Designing a nanobody against an Asp23/Gls24 family protein

The surface covered by the nanobody consisted of one face of a helix, the neighbouring strands and their adjoining loops, with a largely nonpolar centre and charged residues at the margins. It belonged to an Asp23/Gls24 family envelope stress response protein from Mycoplasmatota. All structures and outcomes described here were computed, and none was measured.

Target sequence: MEHVSVNTKMNFSFNVELKVIREAILSIQKKINTIKFDKNFLLLLNSPKTNVSISMNYKIKNIKDFAFETKRLIFLIEQKVFSLINTKPININLVFEGIINENQ

Starting nanobody: QVKLQESGGGLVQPGGSLRLSCASSVPVSRFILVGWYRQAPGKQRELVAGIFRNGKTAYADSVKGRFTISRDDAKNTVFLQMNSLTTEDTAVYYCNAFLFIRRSLNEYWGQGTQVTVSS

This is the structural model for those sequences.
Amino acid sequence: MEHVSVNTKMNFSFNVELKVIREAILSIQKKINTIKFDKNFLLLLNSPKTNVSISMNYKIKNIKDFAFETKRLIFLIEQKVFSLINTKPININLVFEGIINENQ
Amino acid sequence: QVKLQESGGGLVQPGGSLRLSCASSVPVSRFILVGWYRQAPGKQRELVAGIFRNGKTAYADSVKGRFTISRDDAKNTVFLQMNSLTTEDTAVYYCNAFLFIRRSLNEYWGQGTQVTVSS
């Protein structure tokens, strides 16, 4: 099982499985209807297994809210990751795909 | 340093056409979203049209079918073709663009170009 090793200030460490991190990020979708992101986003472990990077495709409800919604999504991802491994992700690569429910 | 420069504004009669240009100091293909906004006297700035990095577009209802946004990567320019203009289209038109760098979203505005539709 892939995991992140979290070092604490108390001279011990514990492991957080990538599936737990993925589920925490997925939980964001349950609370907001103005952003829709791809459930199959990439969650990549760094070489020393101490942190993650995210690559995620997303859409928003209203184009006029693009800056607000994009910044909110970044913040929420950072919050979920921080709560589990005590650090912000190394990188968040957001790929904007357009408007929710737009006929394309 | 990202800079946006609008051009192509002017005076036109109702029913006429104008083509606005937004020239960029960096490749326009790098922007996540490039948009045209307008602000009429006494009104709030409103979105007119946007073009996404993937080439898809979005329009305000008031301009659908009359305005077309496009991007020319070779010229580092985004265009707004405005047809069938009415006096309600009179405004200062602004180019707006977003560039995503790591975890930061950066927003840029041009200085604006005046469009006046008058009989």

Residues are numbered sequentially along each chain, without an antibody numbering scheme. Every edit was made in the nanobody, on the best design so far, called the current lead.

1. The first candidate carried A58Y in CDR2, where alanine had no steady contact with the target. The modelled interface improved, and this candidate became the current lead. Tyr58 packed against the target's Ile63, suggesting that the ring reached nonpolar surface that a methyl group could not.

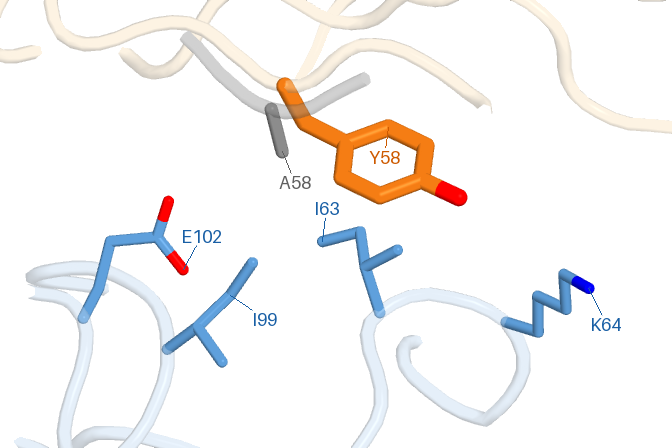
A58Y near target Ile63, Lys64 and Ile99, with the old side chain gray, the new one orange and target residues blue. These views use one predicted model apiece and draw its polar contacts as dashes; only those that persist from model to model count as bonds in the text.

2. L33S/L105T replaced two leucines. Leu33 in CDR1 had touched target Ile63 and Phe66, while Leu105 in CDR3 had lain along the helix at Phe66, Ala67, Thr70 and Lys71. The candidate underperformed badly in silico and was discarded. No reliable binding pose emerged, probably because smaller, polar side chains left nonpolar surface uncovered, although either edit could have been responsible.

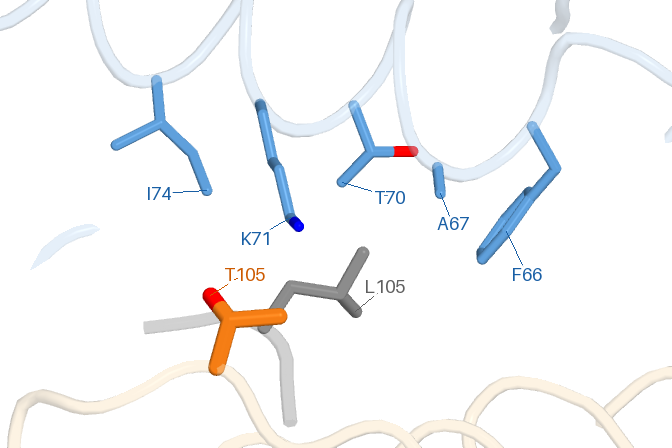
L105T, laid onto the earlier pose, beside target Phe66, Ala67, Thr70 and Lys71.

3. In N54M/F100K, the outgoing Asn54 had hydrogen-bonded to the backbone of target Glu97, and Phe100 had rested on target Ile74, Ile92 and Leu94. The modelled interface deteriorated sharply, so the current lead stayed. The complex could not be placed with confidence. Burying a lysine charge among aliphatic residues is costly and offers one explanation, but methionine also removed a hydrogen-bonding group.

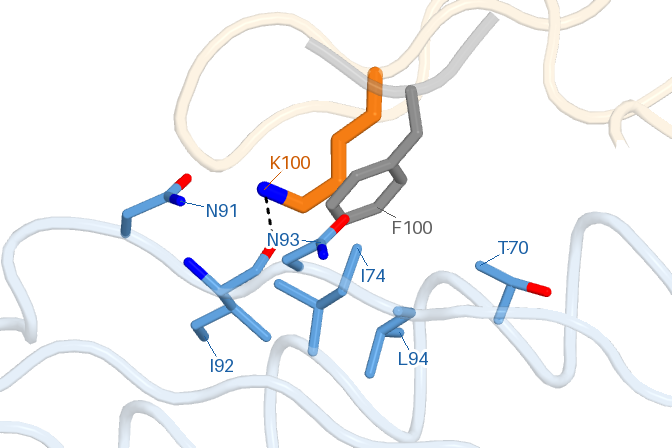
F100K among target Ile74, Ile92 and Leu94.

4. Next came L33V/F98S/R102H. Leu33 had contacted target Ile63 and Phe66, Phe98 had covered Phe66 and Ala67, and Arg102 had only grazed Asn91 and Ile92. This candidate fell far below the current lead in silico and was dropped, with no dependable pose. Shrinking two side chains around the target's Phe66 seemed a likelier cause than replacing the peripheral arginine.

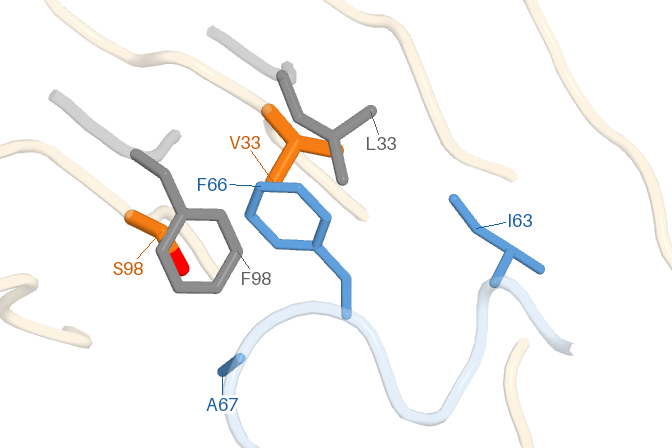
F98S and L33V beside target Ile63, Phe66 and Ala67.

5. I32Q/F100L altered Ile32, which had packed on target Phe66 and Phe96, and Phe100, which had met Ile74, Ile92 and Leu94. The candidate outperformed the current lead in silico and replaced it. Gln32 still touched Phe66 and added hydrogen bonds to the target backbone at Leu94 and Phe96, while Leu100 lay against Asn93 and Leu94. The nanobody's Arg53 also gained a bond to the Leu94 backbone. Satisfying exposed polar groups along this strand may have helped, though the edits were not tested separately.

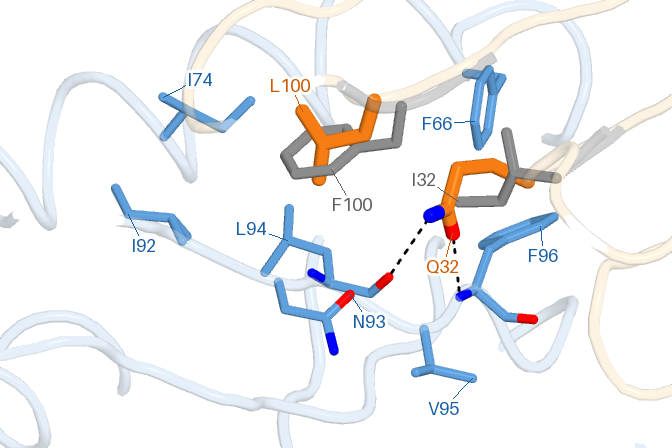
F100L and I32Q near target Phe66, Ile74, Leu94 and Phe96.

6. Three edits were combined in R53Q/N54A/S104V. Arg53 had hydrogen-bonded to target Asn93 and the Leu94 backbone and touched Val95, Asn54 had bonded to the Glu97 backbone, and Ser104 had no steady partner. The modelled interface improved, and all three edits were carried forward. Gln53 and Ala54 both formed backbone-to-backbone hydrogen bonds with target Phe96, packing on Val95 and Glu97 respectively; Val104 made no lasting contact. Shorter side chains plausibly let CDR2 settle against the strand edge.

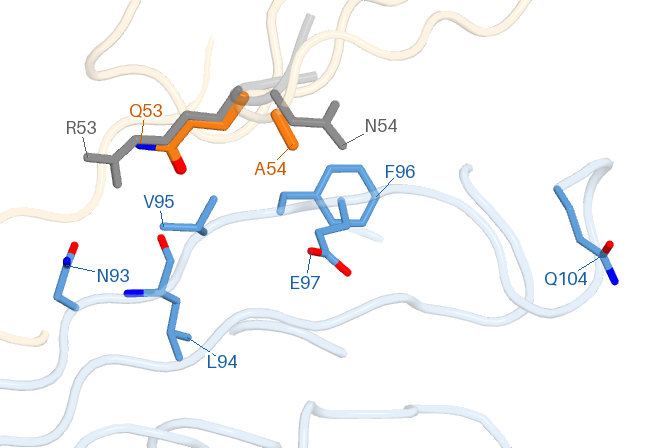
R53Q and N54A along target Asn93 to Glu97.

7. F52D/L100I changed Phe52, which had spread across target Ile63 and Phe96 through Ile99, and Leu100, which had touched Ile74 and Leu94. In silico performance was about level, and the current lead was kept. Asp52 retained only Phe96, and Ile100 only Leu94. New contacts may have compensated: the nanobody's Lys56 bonded to the target's Glu97 backbone, and its Tyr58 reached Phe96 and Gly98.

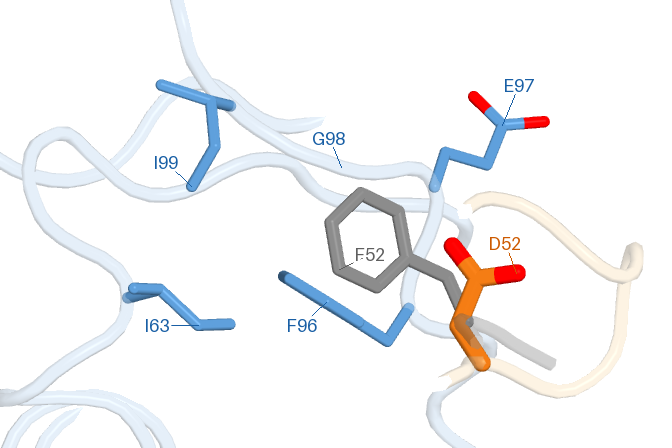
F52D facing target Ile63 and Phe96 to Ile99.

8. Before A54L/Y58W/F98L, Ala54 had paired with the backbone of target Phe96, Tyr58 had touched Ile63, and Phe98 had covered Phe66 and Ala67. The candidate underperformed in silico and was set aside. Leu54 packed on target Val95 but lost the backbone bond, Trp58 added Lys64, and Leu98 kept the same partners. The nanobody's Gln32 also lost its bond to Leu94. Extra bulk in CDR2 or a smaller residue at 98 could have shifted the fit.

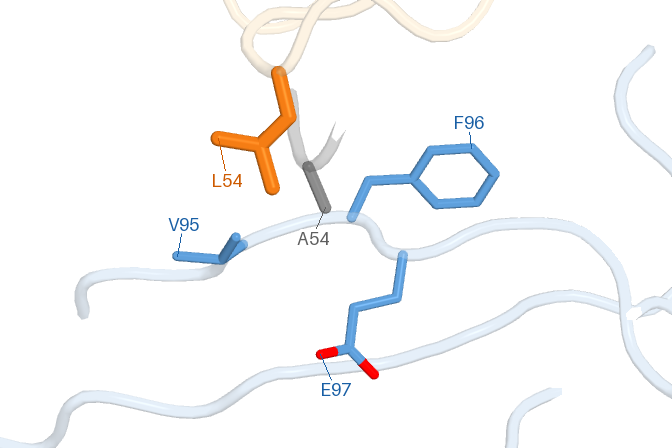
A54L next to target Val95, Phe96 and Glu97.

9. F52Y/R103P paired an edit at Phe52, over target Ile63 and Phe96 through Ile99, with one at Arg103. The arginine had formed a salt bridge with target Glu78, bonded to the backbone of Pro89 and Ile90, and packed on Lys88 and Ile92. The modelled interface deteriorated, leaving the current lead in place. Tyr52 kept most of the ring's contacts, whereas Pro103 merely brushed Ile74 and Glu78. Proline has neither charge nor hydrogen-bond donors, making it the likelier cause.

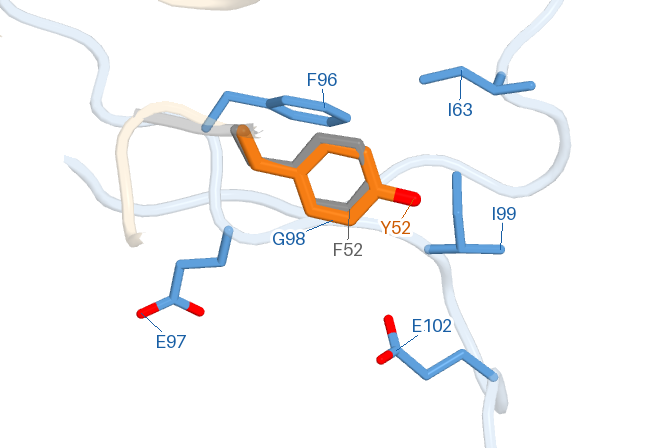
F52Y near target Ile63, Phe96 to Ile99 and Glu102.

10. F52L/R103E revisited the ring beside target Phe96 and the arginine paired with Glu78. This candidate underperformed in silico and was not kept. Leu52 touched only Phe96 and Glu97. Glu103 bonded to the target's Ile92 backbone but brought a negative charge close to Glu78, and the nanobody's Gln32 lost its contacts. Exchanging attraction for repulsion probably contributed.

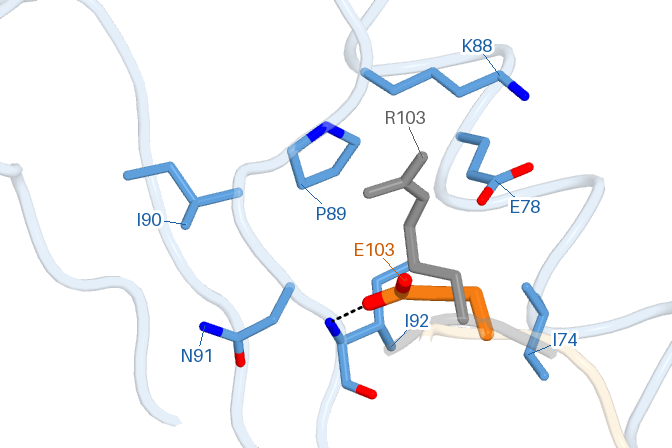
R103E near target Glu78 and Lys88 to Ile92.

11. In Q32I/F52Y/Q53K, Gln32 had touched target Phe66 and Phe96 and bonded to the Leu94 backbone, Phe52 had covered Ile63 and Phe96 through Ile99, and Gln53 had packed on Val95 and paired with the Phe96 backbone. The modelled interface was essentially unchanged in quality, so the current lead remained. Ile32 kept only Phe66, Tyr52 covered less surface, and the CDR2 backbone pairing disappeared. A new salt bridge from Lys53 to target Glu97 may have offset these losses.

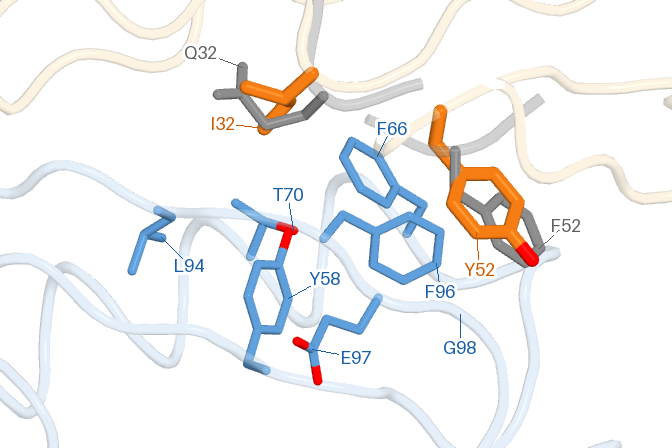
F52Y and Q32I near target Phe66, Leu94, Phe96 and Glu97.

12. Q53W/L105N replaced Gln53, at target Val95 and Phe96, and Leu105, on target Ala67, Thr70 and Lys71. A large deterioration in the modelled interface followed, and the candidate was rejected. No credible pose was found. As in candidate 2, a polar residue at 105 may have suited the helix face poorly, although tryptophan could also have crowded the strand.

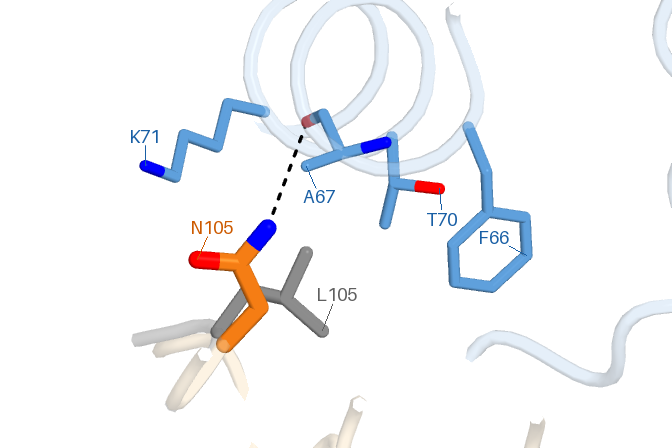
L105N beside target Phe66, Ala67, Thr70 and Lys71.

13. F52Y was then made alone, adding a hydroxyl to the ring that lay on target Ile63 and Phe96 through Ile99. The candidate matched the current lead in silico without displacing it. Tyr52 preserved these contacts except Ile99. Its neutrality pointed to R103P as the damaging edit in candidate 9.

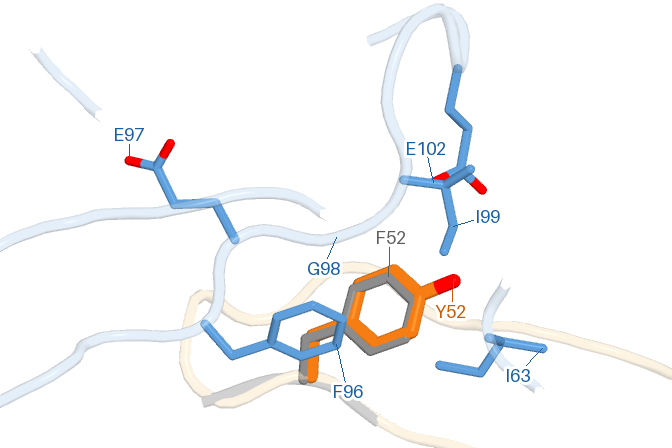
F52Y beside target Ile63, Phe96 to Ile99 and Glu102.

14. Q32Y/F52W enlarged Gln32, which had met target Phe66, Leu94 and Phe96, and Phe52, which had spanned Ile63 and Phe96 through Ile99. The modelled interface deteriorated greatly, and neither edit was retained. Tyr32 still touched Phe66 and bonded to the Leu94 backbone, and Trp52 kept all the old partners, but the nanobody's Gln53 lost its hold on the strand. Crowding was possible, though the contacts hardly explained so large a decline.

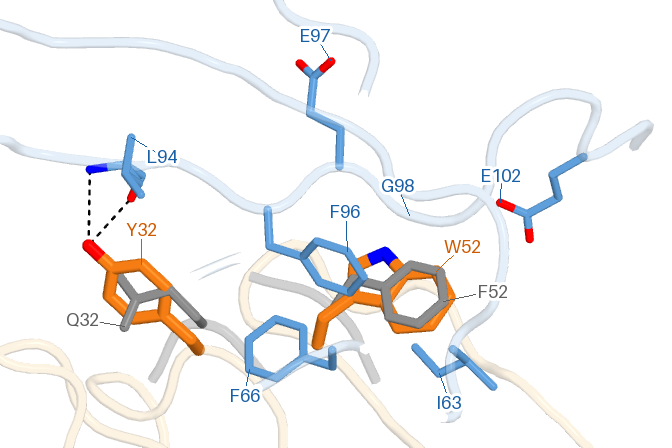
F52W and Q32Y near target Ile63, Phe66, Leu94 and Phe96.

15. The single edit F98V removed the ring that had covered target Phe66 and Ala67. The candidate underperformed by a wide margin in silico and was discarded. Val98 scarcely reached Phe66; in addition, the nanobody's Gln32 lost Leu94 and Phe96, and its Leu33 lost Ile63. Phe98 thus appeared to support the neighbouring CDR1 contacts too, consistent with the declines in candidates 4 and 8.

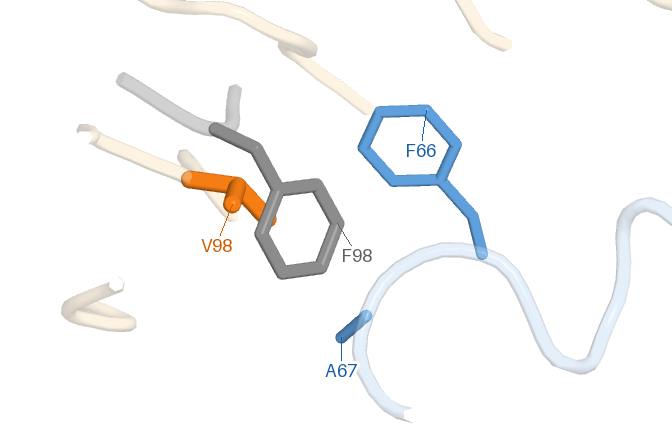
F98V facing target Phe66 and Ala67.

16. A54N/L100I edited Ala54, which had paired with the target's Phe96 backbone and touched Glu97, and Leu100, which had rested on Ile74 and Leu94. Little changed in silico, and the current lead stood. Asn54 bonded to the Glu97 backbone instead, and Ile100 kept both partners. One hydrogen bond apparently substituted for another, while the nonpolar patch accepted either isomer.

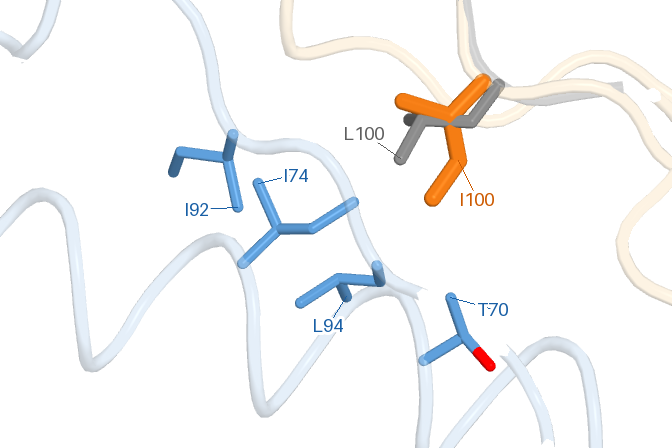
L100I among target Thr70, Ile74, Ile92 and Leu94.

17. L33M exchanged the leucine that had packed on target Ile63, Phe66 and Phe96. The modelled interface neither improved nor deteriorated appreciably, and the edit was not adopted. Met33 touched the same residues, suggesting that a flexible nonpolar chain of similar volume served equally well.

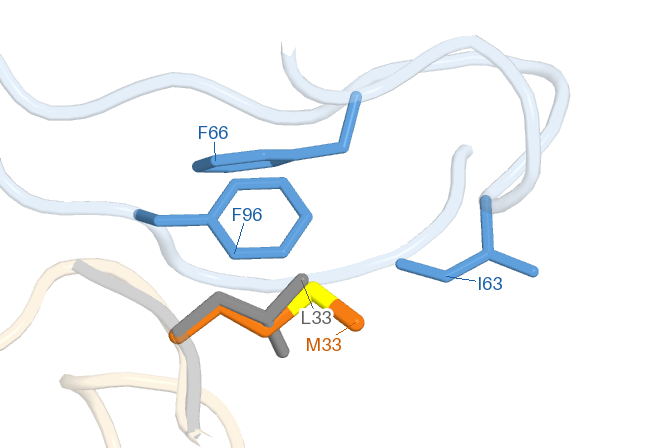
L33M against target Ile63, Phe66 and Phe96.

18. F52Y/Y58H altered two rings that had shared target Ile63, with Phe52 also covering Phe96 through Ile99. The candidate performed on a par with the current lead in silico, which was retained. His58 kept Ile63, while Tyr52 gave up Ile63 and Ile99 but hydrogen-bonded to target Glu102. These gains and losses seemingly balanced.

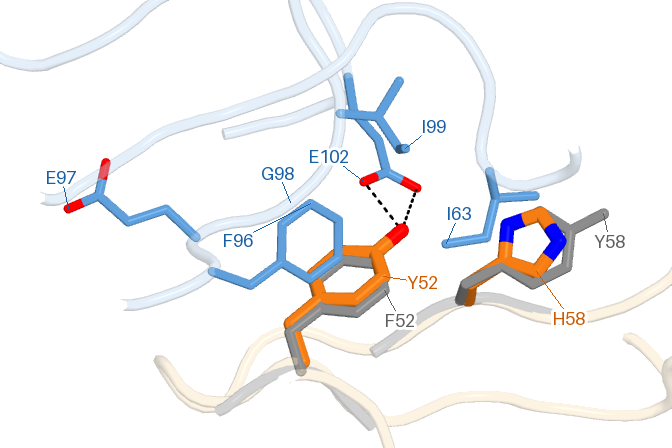
F52Y and Y58H near target Ile63, Phe96 to Ile99 and Glu102.

The best design overall was candidate 6, carrying I32Q/R53Q/N54A/A58Y/F100L/S104V. It far outperformed the starting nanobody in silico, and its interface was predicted with confidence.

Final nanobody: QVKLQESGGGLVQPGGSLRLSCASSVPVSRFQLVGWYRQAPGKQRELVAGIFQAGKTYYADSVKGRFTISRDDAKNTVFLQMNSLTTEDTAVYYCNAFLLIRRVLNEYWGQGTQVTVSS

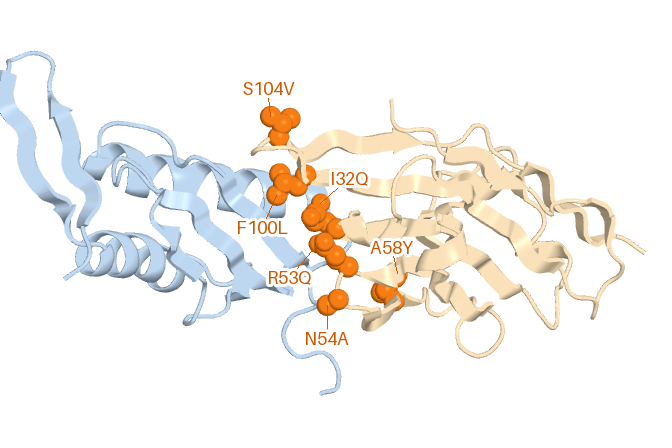
The final complex, with the target pale blue, the nanobody pale orange and side chains that differ from the start as orange spheres.

The predictions favored a binder that covered the target's nonpolar centre around Ile63, Phe66 and Phe96. In the nanobody, this meant phenylalanine at 98, leucine or methionine at 33, and a ring at 58 reaching Ile63. Leucine or isoleucine at 100 suited target Ile74 and Leu94, and leucine at 105 suited the helix face. At the margins, the models favored Arg103 opposite target Glu78, and Gln32, Gln53 and Ala54 hydrogen-bonding to the strand backbone, although other combinations there did about as well. Position 52 accepted phenylalanine or tyrosine, and even aspartate in one pairing.

The clearest edits to avoid were shrinking Phe98 and replacing Arg103 with proline. On evidence from combined edits only, the predictions also disfavored glutamate at 103, lysine at 100, small or polar residues at 33 and 105, and bulkier nonpolar or aromatic side chains at 32, 53 and 54, as well as tryptophan at 52.